# Editing a nanobody against a putative antibiotic synthesis protein

The target, a putative antibiotic synthesis protein from Sodalis praecaptivus (possibly one domain of it): MTADYIRKLIYKIACDTTGEAVEMINASGRLTIPARDAIEFMVRLEALLDCSLGWTRYQPLTISVDELTDIVHRAYHARASAGKAFFSYHP

The starting binder, a nanobody of 115 residues: QVQLVESGGGLVQAGGSLRLSCAASGFTVSNYAIAWYRQAPGKEREWVAAIDGKNGYTKYADSVKGRFTISRDNAKNTVYLQMNSLKPEDTAVYYCYVSKERSYWGQGTQVTVSA

Backbone model:
């Protein structure tokens, strides 16, 4: 799975979850997922990519699309049986 | 060993109700987000509902909001999907899902809603 494909999936899930237009995400280069949407976003992303980002509770997510794409791309290709990175995001 | 076992599916008339159960072993449900997915014949698997780990926050797909309720019983290590006002378009195999070090899926339980 390529980074470009992962980026497209992130956009799709973010738009589905928040109702925000792709063009608005493109203009800012950043994702802003309010706390109410965060569980859907993370669950759908992890299920689709068959990778865990260590998400165990919802919280607001604000992150650049490029940074999240890199994190997911590395996690996807590093699916080791032990020790997954937990990502803690502040509002 | 992580296992998810769904039960409670069946045949029900439109307008009826069912409660699905997802019995979990190998992990504690209150530490993870647990979700229900469904897949109708010839369609892609779709997300239905999720419940957050420790704080219990829930979210639903628009198509089931107001009709379905996800809940959990931590003592039984079990997650539920209460499905009310069922419609024929709710006919699908329902899967329980958790993400730990990787994705885990149950085997699924069939729900069939007749007109």
């Amino acid at each position: 799975m390529t980074a470009d494909y992962i980026r497209k999936l992130i956009y799709k899930i973010a738009c589905d979850t928040t109702g925000e237009a792709v063009e608005m995400i493109n203009a800012s280069g950043r994702l802003t997922i309010p706390a109410r949407d965060a569980i859907e976003f993370m669950v759908r992303l992890e299920a689709l990519l068959d990778c865990s980002l260590g998400w165990t509770r919802y919280q607001p997510l604000t992150i650049s699309v490029d940074e999240l794409t890199d994190i997911v791309h590395r996690a996807y290709h590093a699916r080791a049986s032990a020790g997954k990175a937990f990502f803690s995001y502040h509002p | 060993q992580v296992q998810l076992v769904e039960s409670g599916g069946g045949l029900v008339q439109a307008g009826g109700s069912l409660r699905l159960s997802c019995a979990a072993s190998g992990f504690t449900v209150s530490n993870y987000a647990i979700a229900w997915y469904r897949q109708a014949p010839g369609k892609e698997r779709e997300w239905v509902a999720a419940i957050d780990g420790k704080n219990g926050y829930t979210k639903y797909a628009d198509s089931v909001k107001g009709r379905f309720t996800i809940s959990r019983d931590n003592a039984k290590n079990t997650v539920y999907l209460q499905m009310n006002s069922l419609k024929p378009e709710d006919t699908a195999v329902y899967y329980c899902y958790v993400s730990k070090e990787r994705s885990y899926w149950g085997q699924g339980t069939q729900v069939t809603v007749s007109a």

The site is a largely helical surface, with hydrophobic I39, V43 and A47 among charged D37, E40, R44 and E46, and loops carrying D50, S52 and Y58. The nanobody meets it mainly with CDR2, CDR3 and framework residues Y37, W47 and W105. Numbering is sequential along each chain, not by an antibody scheme.

Every structure and binding change here is a computational prediction, not an observation. Each round edits the nanobody that is best so far, called the baseline.

## Round 1: K54Q + Y57F + Y97V

In CDR2, K54 has no steady contact and Y57 rests on target Y58. In CDR3, Y97 covers target V43 and A47 and hydrogen-bonds to the A47 backbone. How do less polar replacements fare?

Result: The variant is predicted to bind far worse, with no reliable pose. Valine may be too short to replace Y97, though the edits cannot be separated.

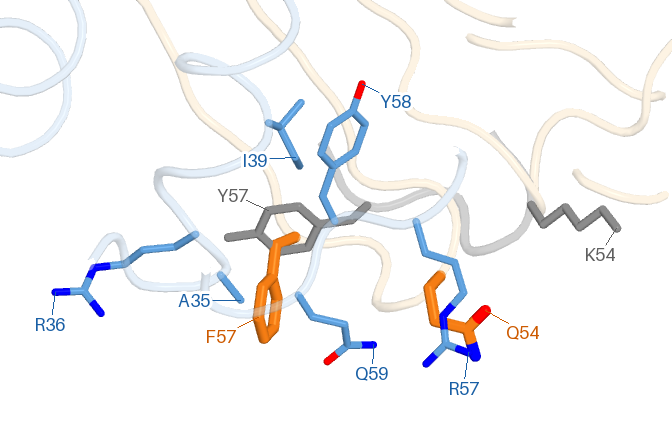
Y57F and K54Q near target I39 and Y58, with old side chains gray, new ones orange and target residues blue. Here and below, any dashes link polar atoms that lie close in one sampled model; the description keeps to bonds found in a majority of the models.

## Round 2: K59P

K59, in CDR2, lies against target D37 and forms salt bridges with D37 and E40. What does proline do here?

Result: Predicted affinity is far lower, and the model cannot place the binder confidently. Proline removes the positive charge and constrains the backbone, and either could matter.

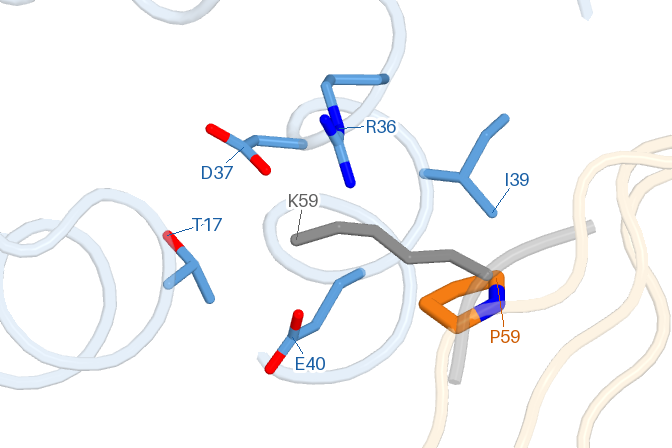
K59P beside target D37 and E40.

## Round 3: A35W + D52L + E101Y

Binder A35 (CDR1) grazes target V43, and E101 (CDR3) grazes target S52. D52 (CDR2) contacts target I39 and Y58, hydrogen-bonding to the Y58 backbone. Is more hydrophobic bulk useful?

Result: The set is predicted to impair binding, and its pose is uncertain. Tryptophan may crowd the interface, and leucine cannot keep the hydrogen bond.

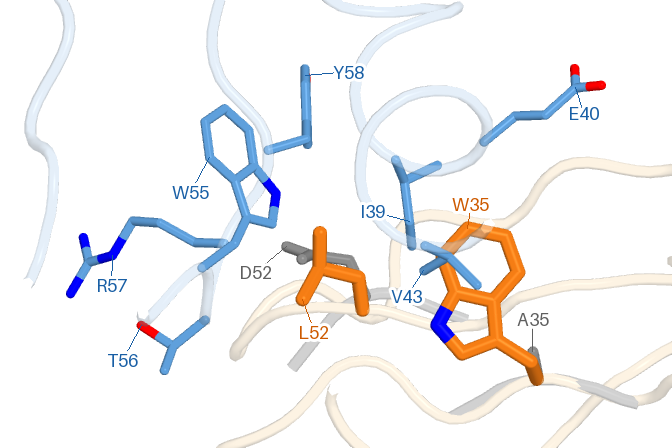
D52L and A35W near target I39, V43 and Y58, laid onto the baseline pose.

## Round 4: A50I + Y57K + E101Y

A50, in CDR2, only brushes target I39. Y57 lies on target Y58, and E101 is at the margin of target S52. What follows from enlarging A50, charging Y57 and making E101 aromatic?

Result: These edits are predicted to destabilize the complex greatly, leaving no dependable pose. Isoleucine may not fit, but the cause is unresolved.

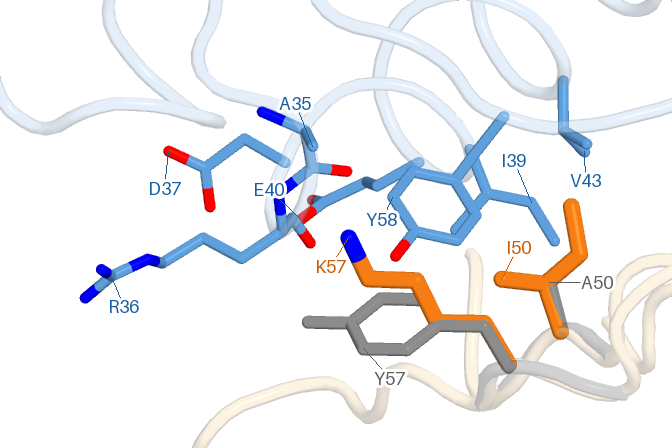
Y57K and A50I near target I39 and Y58, laid onto the baseline pose.

## Round 5: A33R + K54R + Y57L

A33, in CDR1, lightly touches target I39 and V43. K54 has no regular partner, and Y57 sits against target Y58. How does the site take two arginines and a leucine?

Result: The variant is predicted to bind better and becomes the baseline. R33 lies along target I39, M42 and V43, forms a salt bridge with E46 and hydrogen-bonds to the W55 backbone. R54 meets target Y58, L57 skims target A35, R36 and I39, and binder T58 gains a backbone hydrogen bond to R36. Arginine plausibly suits position 33 because its stem crosses hydrophobic surface to reach an acid, although no round isolates it.

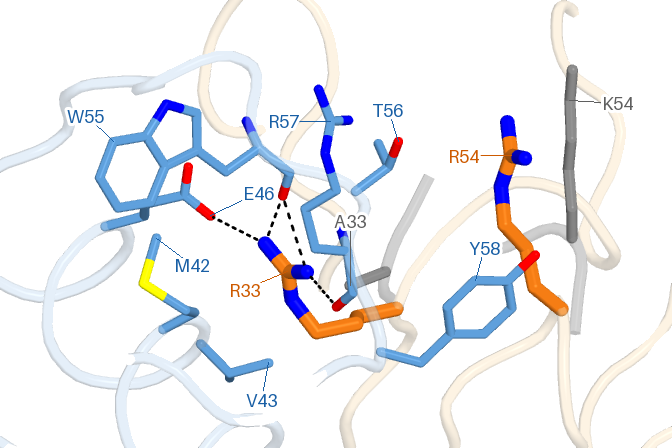
A33R and K54R with target M42, V43, E46, W55 and Y58.

## Round 6: D52M + K59N + S99Y

D52 now rests on target I39. K59 pairs with target D37 and E40, touches R36 and hydrogen-bonds to the T17 backbone. S99, in CDR3, contacts target E46. What if both charges go and the serine grows?

Result: Predicted affinity is much lower, with no trustworthy pose. Losing the K59 salt bridges is one likely contributor.

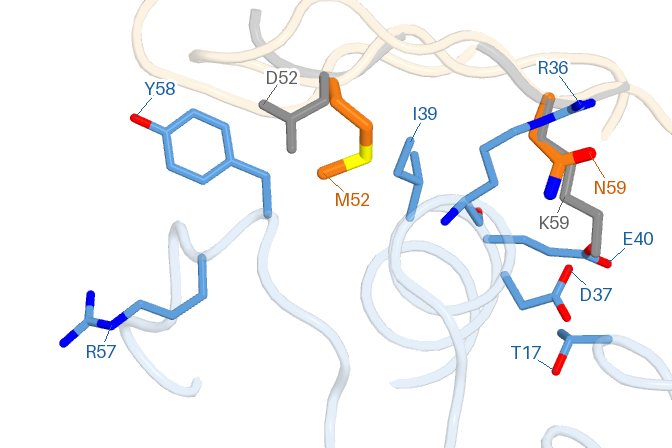
K59N and D52M near target D37, I39 and E40, laid onto the baseline pose.

## Round 7: S99K

S99 sits against the acidic target residue E46. How does a lysine fare beside it?

Result: This single edit is predicted to impair binding severely, and no clear pose emerges. Despite the complementary charge, there may be too little room, especially with binder R33 already engaging E46.

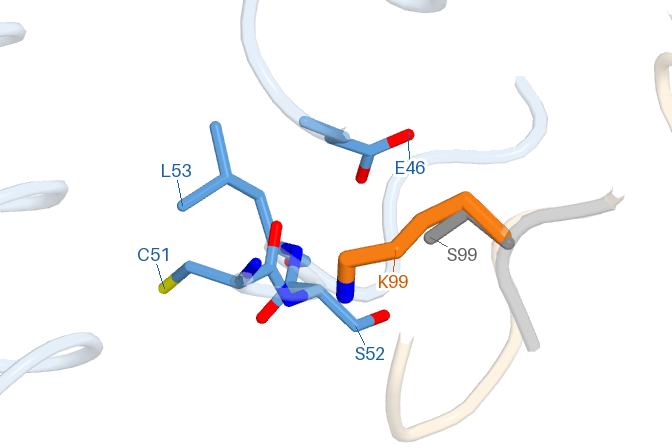
S99K near target E46 and S52, laid onto the baseline pose.

## Round 8: R33Y + S99D + S103T

R33 spans target I39, M42 and V43 and bonds to E46 and the W55 backbone. In CDR3, S99 touches target E46 and S103 touches target D50. What do a ring, an acid and an extra methyl group do?

Result: The variant is predicted to bind much worse and cannot be positioned reliably. Target E46 would lose its positive partner and face a negative one, a plausible penalty.

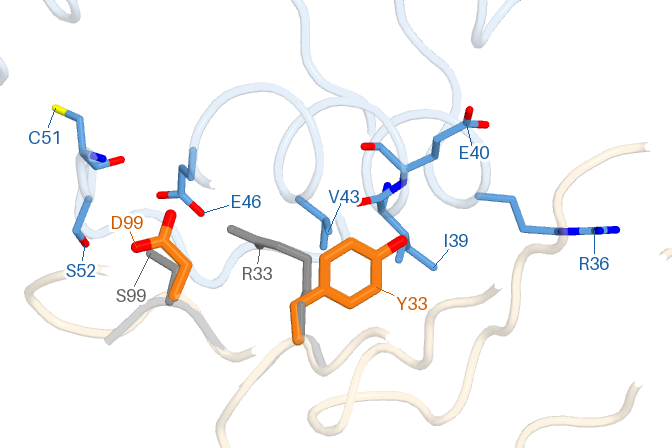
R33Y and S99D near target V43 and E46, laid onto the baseline pose.

## Round 9: K59R

K59 bridges target D37 and E40 and reaches the T17 backbone. Are lysine and arginine interchangeable here?

Result: Predicted affinity is far lower. R59 keeps the salt bridges but hydrogen-bonds to the backbone of target R36 instead of T17, and binder T58 loses its bond to R36. Elsewhere, L57 gains contact with target Y58, and S103 bonds to target D50 and the E46 backbone. These exchanges do not readily explain so large a drop, but charge alone seems insufficient.

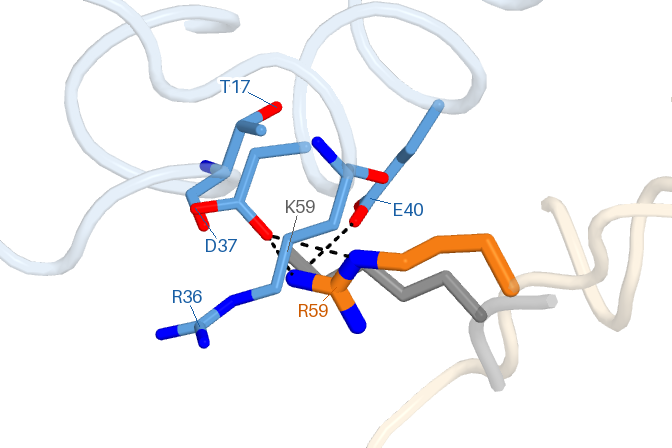
K59R with target T17, R36, D37 and E40.

## Round 10: Y32D + A35L + T58D

In CDR1, Y32 grazes target T56 and A35 grazes target V43. T58, in CDR2, hydrogen-bonds through its backbone to target R36. What comes of two aspartates and a leucine?

Result: The combination is predicted to destabilize the complex strongly, and the pose is unresolved. Like tryptophan earlier, leucine may overfill position 35, though the added acids could also be responsible.

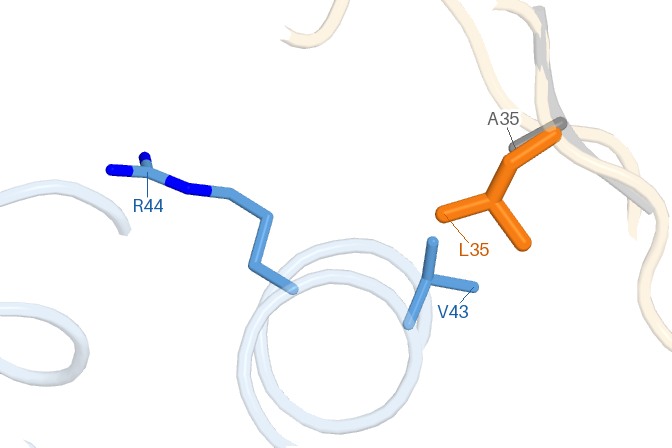
A35L near target V43 and R44, laid onto the baseline pose.

## Round 11: D52N + L57S + R102Y

D52 contacts target I39, and L57 lightly meets target A35, R36 and I39. R102, in CDR3, leans on target F87. How do neutral, polar replacements compare?

Result: They are predicted to bind far worse, without a credible pose. The old contacts do not reveal which edit is responsible.

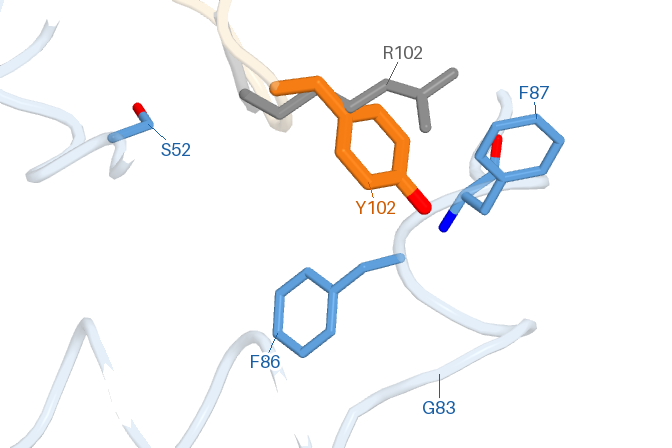
R102Y near target F86 and F87, laid onto the baseline pose.

## Round 12: S103I

S103 touches target D50, in the loop after the helix. What happens with a branched hydrophobic side chain?

Result: Isoleucine is predicted to improve binding and joins the baseline. It lies against target E46, D50, C51 and S52. Binder Y97 moves its hydrogen bond from the backbone of target A47 to that of V43, which Y37 now also bonds. L57 settles on target A35, while S99 loses packing against E46. The gain probably comes from fitting this stretch more fully, since even polar residues offer carbon surface to cover.

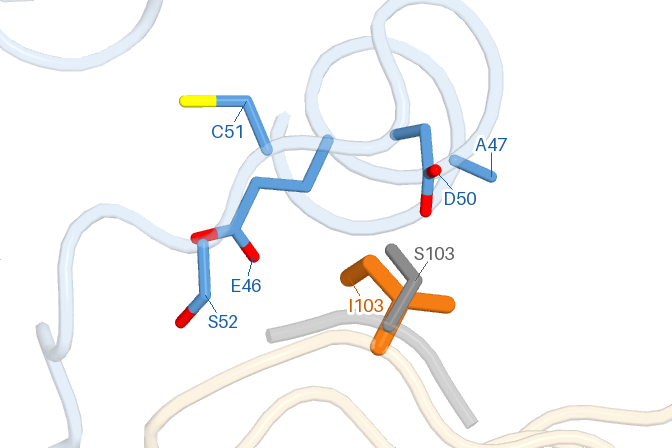
S103I with target E46, D50, C51 and S52.

## Round 13: L57I + K59M + Y97I

L57 rests on target A35 and R36, and K59 bonds to target T17, D37 and E40. Y97 covers target V43 and A47, bonding to the V43 backbone. Can purely nonpolar side chains serve?

Result: Predicted affinity is much lower, and no pose is convincing. Methionine has roughly lysine's reach without its charge, and isoleucine lacks tyrosine's broad face, so either loss could contribute.

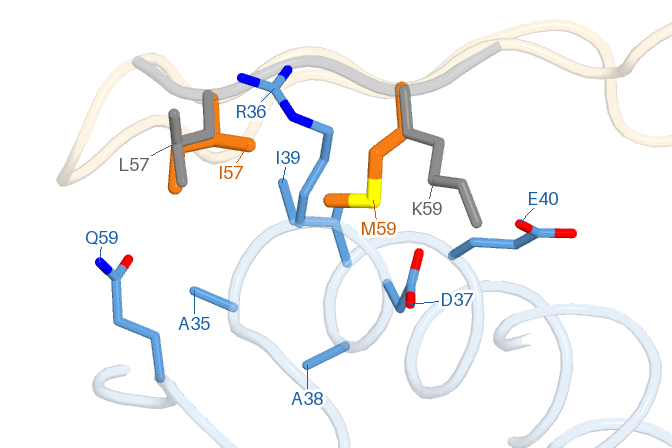
K59M and L57I near target A35, R36, D37 and E40, laid onto the baseline pose.

## Round 14: Y32L + Y97W + E101D

Y32 and E101 make only glancing contact with target T56 and S52, respectively. Y97 lies over target V43 and A47, with its hydrogen bond to V43. What about a larger ring and two smaller peripheral residues?

Result: The variant is predicted to bind better and is carried forward. W97 gives up the hydrogen bond but covers target V43, E46 and A47. L32 has no steady contact, and D101 still just brushes S52. Binder D52 gains a hydrogen bond to target Y58 and contact with Q59, while R33, L57 and W105 lose packing on target I39, R36 and A47, respectively. The wider ring is a likely contributor, though it is not tested alone.

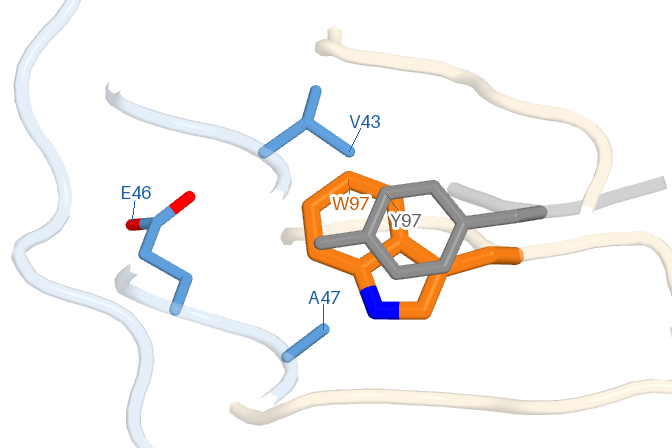
Y97W over target V43, E46 and A47.

## Round 15: A50L + S99R + I103V

A50 skims target I39 and V43. S99 now hydrogen-bonds to target E46 and S52, and I103 covers target E46, D50, C51 and S52. How does enlarging two residues and trimming another turn out?

Result: The edits are predicted to impair binding sharply, with no secure pose. Arginine may crowd position 99 as lysine seems to, and the other edits may add to the cost.

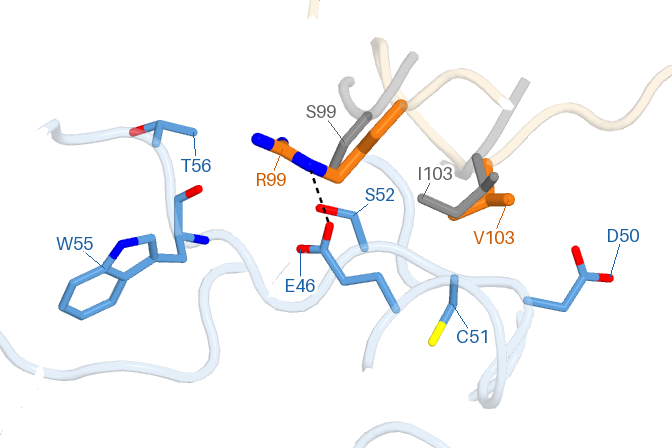
I103V and S99R near target E46, D50 and S52.

## Round 16: W97D + D101Y + I103N

W97 covers target V43, E46 and A47, I103 lies along target E46, D50, C51 and S52, and D101 grazes S52. What if the hydrophobic pair turns polar and D101 aromatic?

Result: This variant is predicted to bind far worse, and its placement is uncertain. It probably sacrifices nonpolar packing while putting an acid near target E46.

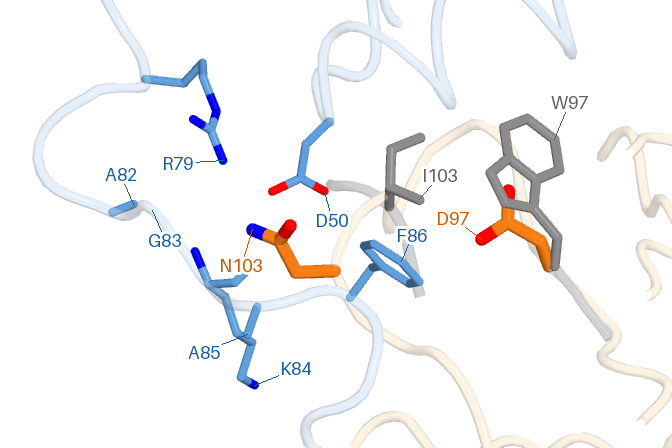
I103N and W97D with target D50 and K84, laid onto the baseline pose.

## Round 17: Y104G

Y104, at the end of CDR3, rests against target Y89. What does removing its side chain do?

Result: Glycine is predicted to destabilize the complex greatly, and the pose shifts. G104 only grazes target D50. Binder A50 gains contact with target V43, W97 bonds to D50 and D101 to the S52 backbone. However, R33 and D52 lose interactions with target Y58, and binder A35 loses packing on V43. The ring may hold the binder in position, or glycine may loosen the loop.

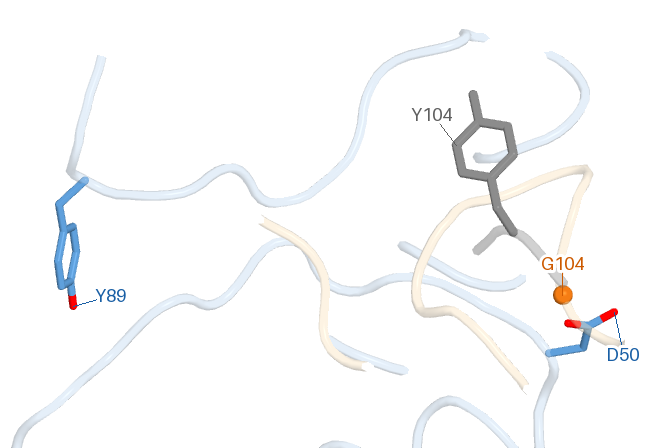
Y104G with target D50 and Y89.

## What the target wants

The best design is the round 14 variant, carrying Y32L + A33R + K54R + Y57L + Y97W + E101D + S103I. It is predicted to bind far better than the start, with a confidently modelled interface.

Its sequence: QVQLVESGGGLVQAGGSLRLSCAASGFTVSNLRIAWYRQAPGKEREWVAAIDGRNGLTKYADSVKGRFTISRDNAKNTVYLQMNSLKPEDTAVYYCWVSKDRIYWGQGTQVTVSA

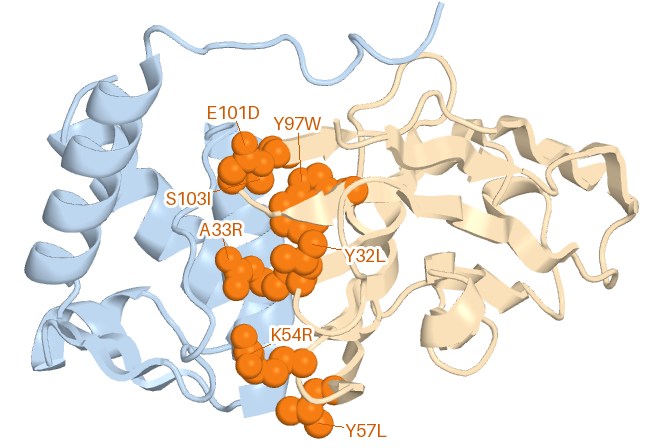
The final complex, with the target pale blue, the binder pale orange and changed side chains as orange spheres.

The predictions favor aromatic cover on the target helix: W97 and Y37 over V43 and A47, and W47 against E40 and R44. Alongside, they favor isoleucine at binder position 103 against target E46 and D50 to S52, and tyrosine at 104 against target Y89. Positive charge needs precise placement, with lysine at 59 for target D37 and E40, and arginine at 33 for target E46. Position 99 appears to need a small hydrogen-bonding residue such as serine.

They disfavor replacing K59, even with arginine, putting lysine at 99, or stripping the ring from 104, each shown by a single edit. Enlarging binder A35 or A50, replacing D52 and giving up the aromatic ring at 97 also look unfavorable, but that evidence comes only from combined edits.